User: How does this minibinder sit on its target, a bacterial cellulose-binding Sde182 nucleoside hydrolase-like domain-containing protein?

Target: MGVRQVAKLCLVVLLSLPASAAEKPRVFVLTDIENEPDDAQSMVRFLAYADQFDVEGLAATTSVDQKNKTAAWRIREIVEAYGKVQPNLLLHAPDFPAADELLPVVQEGLPTYGMNAVGEGKDLPASEMQIETVVADSRTIWVTVWGGPNVLAQALWKVRETRSKEELEDFVAKLRDYTISDQDDSGPWIRKNFPQLSYICSPGFHVGGASCRLGRSLYILFSR

Starting binder: GSSEERRIFFFFVEDDDELKELAEFFGFDDEVYKALVELNEIFSEFYEEVEESGLNIFEALVKRIDELIKAMRKVKKVFEKKGFI

Predicted starting complex, target first:
């Protein structure tokens, strides 16, 4: 019998572009790492797929179970450990990024829960990097939310407050949010204020009682 | 690609019962379900080995990388076959 209830599932499934050279999906991760012991395991599973993505953000956030702590230092530790074995991974497949390419995309969110982290004076490197990353490229980007999404909420708030309506519409159109479940009030806030944003939630994993809109396509890549 | 490209699948499941509920919701048949269970069992064995041995988690990953990559590619192929990607 399997060892334990760690029947937690991590799956990466990618569509290849048929006629053009396949570009990797752009991925920006929001994670409440250090919430549970398994959060580090999810990051390890993600990095085992790192050759399949353009990894453009690894942001530490709060969540319903970790409301006043973010732990970018733990992401950095995992990325540094990954760097020690990345040459071995390259023997199996090209395109695993070096640790020196990943460390710059590790950023801290506010150690503040939900919408309390959103508004005037709430910018941090994570939300500013997210804005820069989305603005810099015409392609879509997946924002994968393993905890609370208030880094994305702050990015959206800031763009709405400081850029034109056309710039905001373009910004929102690039985003593909995948959230496992709502872990604070910023998810519902995003959906209410930006209804055209593509926002997908897993239907079986509601926390805090909030429901998520289910998209027609769902992408799944980690365990708890 | 033109439409459904760049799909990325992320599951949070705590046990086999949650995986079955997820499979029912998305319409995963037995072939998809079994591939997901196989991949999860390999990761579970990997994490158990790390706990028992005290190895650095990435050093342990290198030891199992062929097996893990094979299982991950199998799931990708099954998802492609079923039209999920």
């Amino acid at each position: 019998m399997g060892v334990r209830q760690v029947a937690k599932l991590c799956l990466v499934v990618l569509l290849s572009l048929p006629a053009s050279a396949a570009e990797k999906p752009r991925v920006f991760v929001l994670t409440d790492i250090e919430n549970e012991p398994d959060d580090a395991q999810s990051m390890v599973r993600f990095l085992a797929y790192a050759d399949q993505f353009d990894v453009e953000g690894l942001a530490a956030t709060t969540s319903v179970d970790q409301k006043n702590k973010t732990a970018a230092w733990r992401i950095r530790e995992i990325v540094e450990a990954y760097g020690k074995v990345q040459p071995n991974l390259l023997l199996h497949a090209p395109d695993f990024p070096a640790a020196d390419e990943l460390l710059p995309v590790v950023q801290e969110g506010l150690p503040t829960y939900g919408m309390n982290a959103v508004g005037e004076g709430k910018d941090l490197p994570a939300s500013e990097m997210q804005i820069e990353t989305v603005v810099a490229d015409s392609r879509t980007i997946w924002v994968t939310v393993w905890g609370g999404p208030n880094v994305l909420a702050q990015a959206l708030w800031k763009v709405r407050e400081t850029r034109s309506k056309e710039e905001l519409e373009d910004f929102v159109a690039k985003l593909r949010d995948y959230t496992i479940s709502d872990q604070d009030d910023s998810g519902p806030w995003i959906r209410k204020n930006f209804p055209q944003l593509s926002y997908i939630c897993s239907p079986g994993f509601h926390v805090g009682g909030a429901s998520c809109r289910l998209g027609r396509s769902l992408y799944i890549l980690f365990s708890r | 690609g033109s439409s459904e490209e760049r799909r990325i699948f992320f599951f949070f499941v705590e046990d086999d019962d949650e995986l079955k509920e997820l499979a029912e919701f998305f319409g995963f048949d037995d072939e998809v379900y079994k591939a997901l269970v196989e991949l999860n069992e390999i990761f579970s064995e990997f994490y158990e080995e790390v706990e028992e041995s005290g190895l650095n988690i990435f050093e342990a990953l290198v030891k199992r990388i062929d097996e893990l990559i094979k299982a991950m590619r199998k799931v990708k192929k099954v998802f492609e076959k079923k039209g999920f990607i």

Reply: The binder's opening loop lays Ile8, Phe10 and Phe12 against a largely aromatic target surface, including Trp142, Trp146 and Tyr178. Its second helix meets target Gln41 and Arg45, and its third runs along Val85, Leu89 and His92. All structures and outcomes here are computed, not measured.

User: Binder Phe10 touches target Tyr178 and Tyr219, Phe58 sits against Val44 and Tyr82, and Ile85 meets Leu15. Which way would F10R/F58I/I85S move binding?

Reply: Downward, by prediction, with no reliable pose. Shrinking or polarizing these hydrophobic contacts probably costs packing, though no single edit can be blamed.

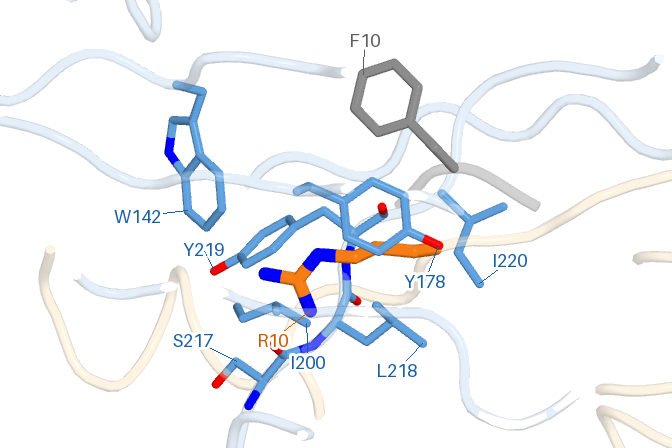
F10R, overlaid on the parent's pose near target Tyr178 and Tyr219, with the old side chain gray, the new orange and target residues blue. Dashes in these pictures mark polar contacts in a single prediction; the description keeps to bonds found in a majority of the models.

User: Can G1S/F10L/F43L/I85S out-bind the parent? It changes Phe10 and Ile85 again, plus binder Gly1, without steady contact, and Phe43, against target Arg45.

Reply: No, it is predicted to fall short, and its placement is uncertain. Leucine stays hydrophobic but may not replace a broad, flat ring.

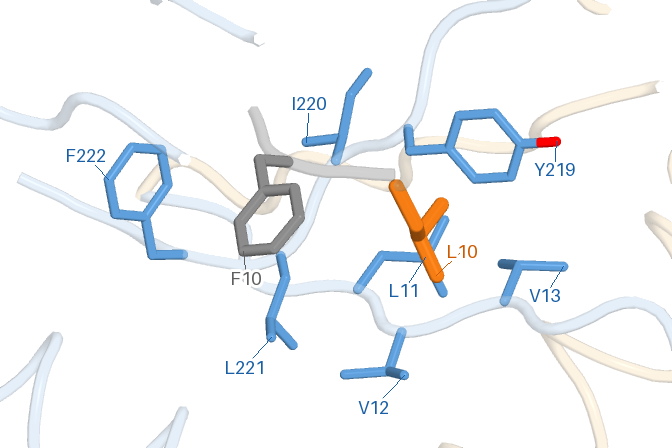
F10L, overlaid on the parent's pose near target Tyr219 and Leu221.

User: Can I order F10N/S44W/F58V without losing binding? Besides those two packed phenylalanines, it replaces binder Ser44, which grazes target Ala7.

Reply: No, predicted binding drops, and no dependable pose emerges. Lost aromatic packing or tryptophan's bulk could be responsible.

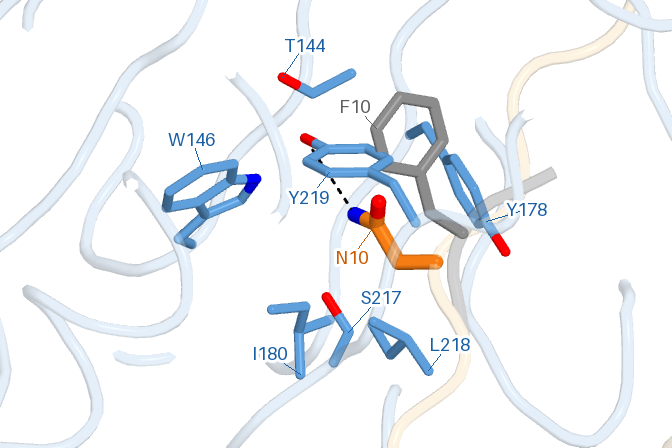
F10N near target Thr144, Tyr178 and Tyr219.

User: Binder Asn40 rests on target Leu9. With N40Q, would it hold more firmly?

Reply: No, about as firmly in the model, so the parent stays. The longer amide only brushes target Leu9 and Leu11, while binder Phe12 gains target Cys10, perhaps an even trade.

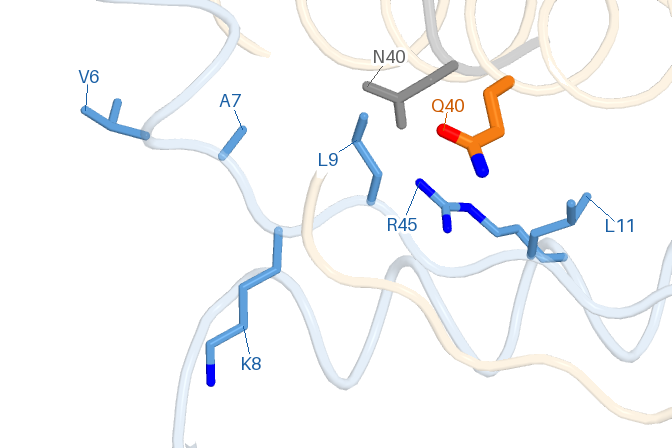
N40Q near target Leu9, Leu11 and Arg45.

User: I wonder whether S44D, replacing the serine that grazes target Ala7, weakens binding.

Reply: It is predicted to strengthen it, making this the parent. Asp44 only skims target Val6 and Lys8, but its negative charge may suit Lys8 and nearby Arg45.

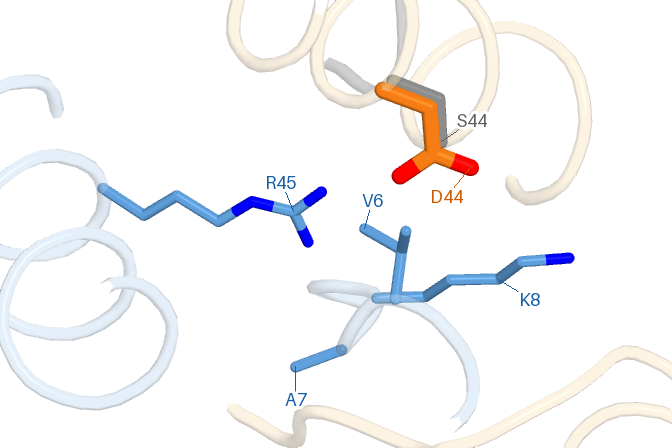
S44D near target Val6, Lys8 and Arg45.

User: Binder Arg6 brushes target Leu15, Glu14 brushes Val6, Asn40 now hydrogen-bonds to Arg45, and Ile57 touches Val44. Up, down or flat after R6I/E14Y/N40Y/I57H?

Reply: Far down, computationally, with no trustworthy pose. Losing Asn40's hydrogen bond might contribute, but the edits cannot be separated.

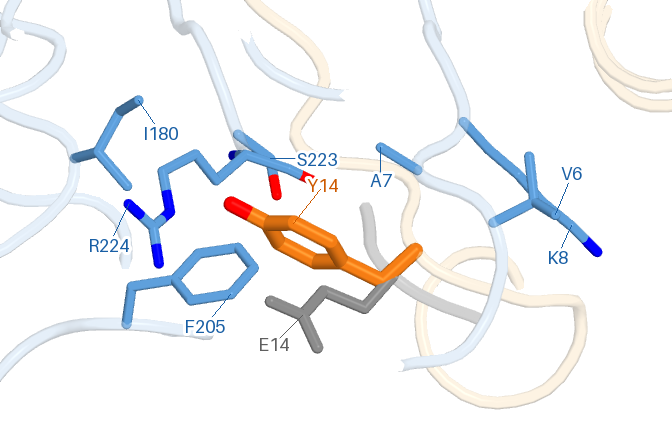
E14Y, overlaid on the parent's pose near target Val6, Ala7 and Lys8.

User: Binder Ser3 has no lasting contact, and Phe10 now lies against target Leu11, Phe46 and Phe53, bonding backbone to backbone with Phe222. Where would S3K/F10M move binding?

Reply: Downward, the predictions say. The binder shifts, Lys3 stays free, and Met10 meets target Tyr49 and Phe53 without that backbone bond. A new salt bridge from binder Glu14 to target Arg45 apparently fails to compensate.

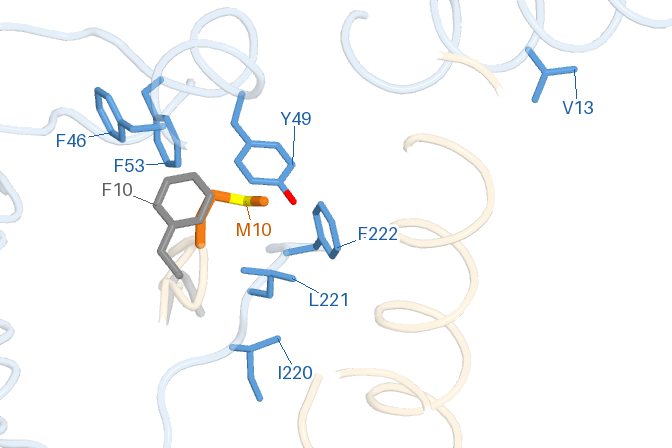
F10M near target Phe46, Tyr49 and Phe53.

User: Can E4D/F11Y/V13L/E14L beat the parent? Binder Phe11 and Val13 pair backbones with target Cys10 and Lys8, while Glu4 and Glu14 lightly touch Ser16 and Val6.

Reply: No, it is expected to fall short. Larger side chains might disturb that pairing, but without a credible pose the cause is unclear.

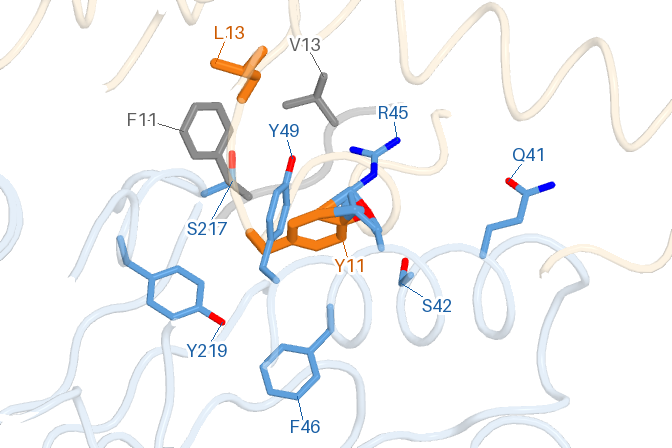
F11Y and V13L near target Arg45, Phe46 and Tyr49.

User: Is I8V/F11I/I69F safe to order? Binder Ile8 skims target Val12 and Tyr219, Phe11 touches Cys10 and Phe222, and Ile69 touches His92.

Reply: Yes, predicted binding improves, and it becomes the parent. In a shifted pose, Val8 meets target Pro25 and Trp142, Ile11 meets Leu11, and Phe69 spans Leu89, His92 and Phe96. The larger ring plausibly fills that patch better, though the credit may be shared.

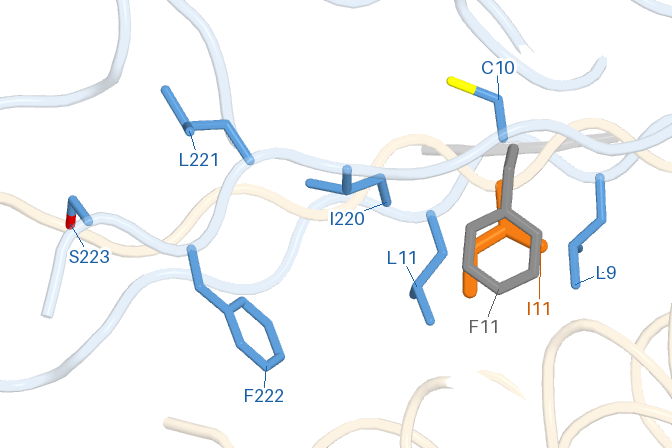
F11I near target Cys10, Leu11 and Phe222.

User: Binder Phe26 leans on target Tyr219, and Tyr47 hydrogen-bonds to Gln41's backbone. Would F26Y/Y47F hold more firmly?

Reply: Yes, more firmly in the model, so both edits carry forward. Tyr26 touches target Leu218, while Phe47 gives up the hydrogen bond and nestles against Gln41, Val44 and Arg45. Broader packing may outweigh the lost bond.

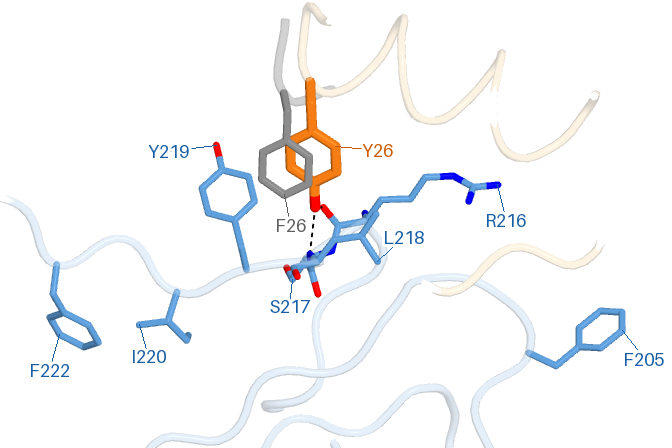
F26Y near target Leu218 and Tyr219.

User: Does R6A/E51N/I57R/F84V weaken binding? Binder Arg6 lies along target Leu15 and Pro25, Glu51 is free, Ile57 touches Val44, and Phe84 grazes Leu15.

Reply: Yes, it is a weaker predicted binder. The pose moves, Ala6 only brushes target Ser16 and Leu17, Asn51 and Val84 lack steady contacts, and Arg57 approaches target Arg74. Lost packing and charge repulsion are both plausible causes.

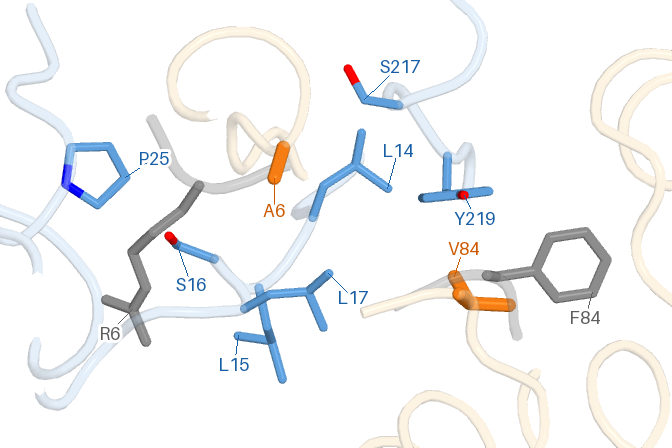
R6A and F84V near target Leu15, Ser16 and Pro25.

User: Binder Val50 has no steady partner, and Met72 rests on target Tyr49. Up, down or flat after V50A/M72K?

Reply: Up, by prediction, giving a new parent. The binder shifts, and Ala50 remains free. Lys72 keeps target Tyr49 and hydrogen-bonds to Ala48's backbone, so it may help by adding a polar tip to a methionine-like stalk.

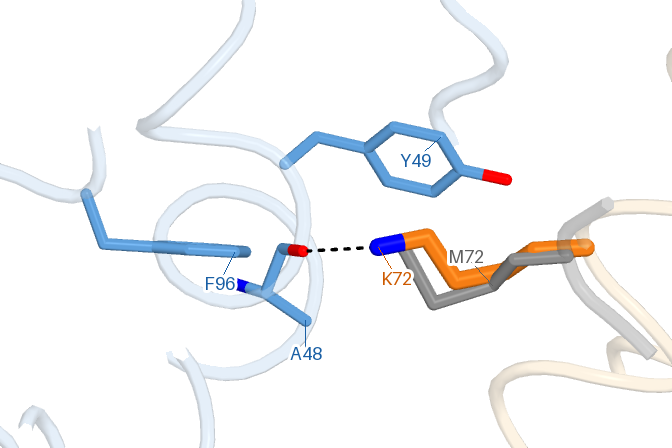
M72K near target Ala48, Tyr49 and Phe96.

User: Binder Phe9 sits against target Tyr219. Which way would F9Y move binding?

Reply: Neither way in the model, and the parent stays. In a shifted pose, Tyr9 touches target Leu11 and pairs backbones with Tyr219. The added hydroxyl seems to contribute little.

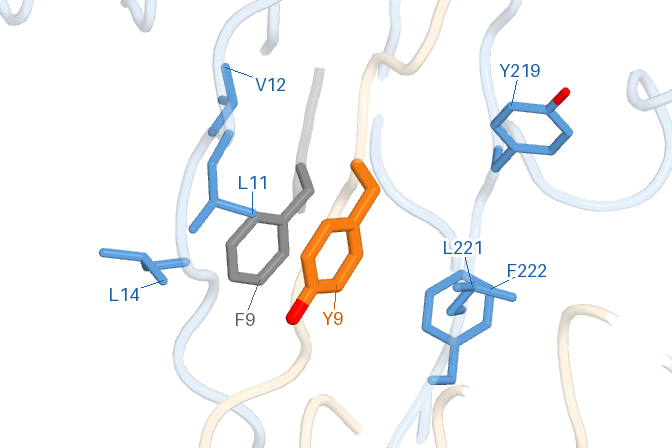
F9Y near target Leu11 and Tyr219.

User: Can E4G/F10M/Y26F out-bind the parent? Binder Glu4 is free, Phe10 touches target Phe53, Trp142 and Tyr178, and Tyr26 meets Leu218 and Tyr219.

Reply: No, it is a predicted tie, and the parent stands. Gly4 grazes target Ser223, Met10 touches Phe46, Phe53 and Thr144, and Phe26 keeps Leu218. Methionine can apparently serve in this setting, unlike in S3K/F10M.

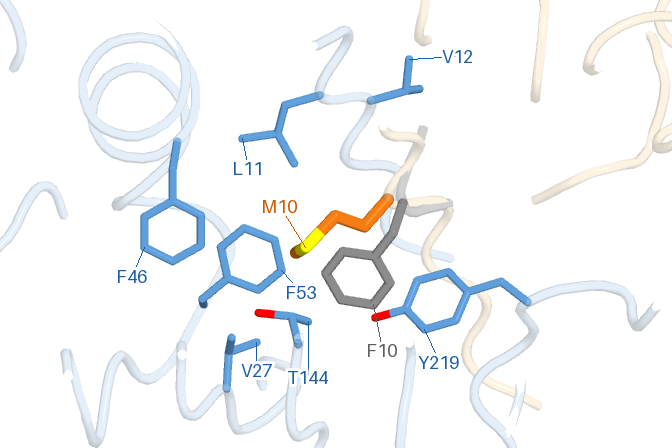
F10M near target Phe46, Phe53 and Thr144.

User: Can I order E4G/F9Y/V13A/I57D without losing binding? Binder Glu4 is free, Phe9 touches target Tyr219, Val13 pairs backbones with Lys8 and Leu9, and Ile57 touches Val44.

Reply: Yes, binding is predicted to improve, and these edits are kept. Gly4 stays free, Tyr9 and Ala13 make only glancing contacts, and binder Arg6 regains target Pro25. Asp57 keeps target Val44 and might suit Arg74 where arginine placed like charges together, but no salt bridge appears, and the contacts don't settle the cause.

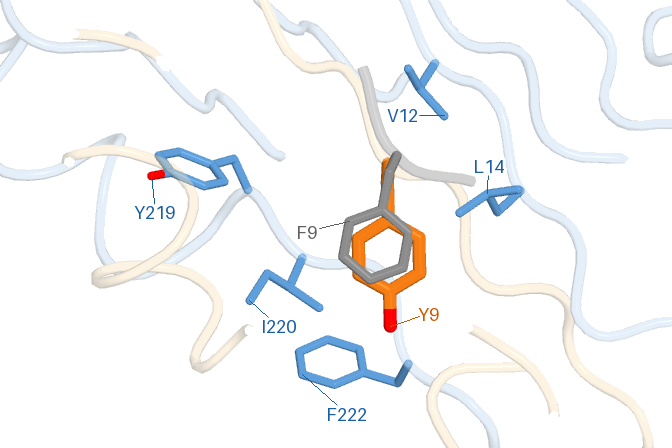
F9Y near target Val12, Leu14 and Tyr219.

User: Which design is best overall, and what does this target want?

Reply: That candidate is best, with a confidently modelled interface and far better predicted binding than the start.

Final binder: GSSGERRVYFIFAEDDDELKELAEFYGFDDEVYKALVELNEIFDEFFEEAEESGLNDFEALVKRIDELFKAKRKVKKVFEKKGFI

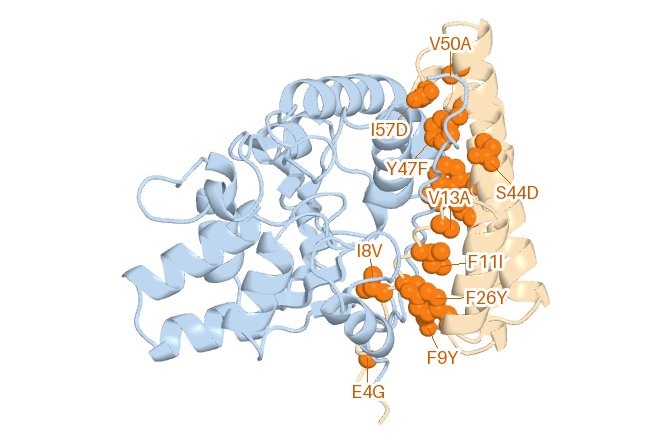
The final complex, with the target pale blue, the binder pale orange and side chains changed from the start as orange spheres.

The predictions favor hydrophobic loop residues at binder positions 8, 10 and 12, against target Trp142, Tyr178 and Trp146, with Arg6 reaching Pro25 and the backbone of Ala22 and Glu23. Phenylalanine is safest at 10, where methionine is sometimes tolerated.

On the helices, they favor rings: Phe43 and Phe47 around target Arg45, Phe58 between Val44 and Tyr82, and Phe69 against Leu89, His92 and Phe96. Polar partners complete the interface. Binder Asp44 ends up in a salt bridge with target Arg45, while Asn40, Asp66 and Lys72 hydrogen-bond to Arg45, His92 and Ala48's backbone, respectively. Only Asp44's benefit is isolated by a single edit.

Judging from combined edits, the predictions argue against polar residues at binder position 10, smaller ones at 43 or 58, removing Arg6, and positive charge at 57 near target Arg74.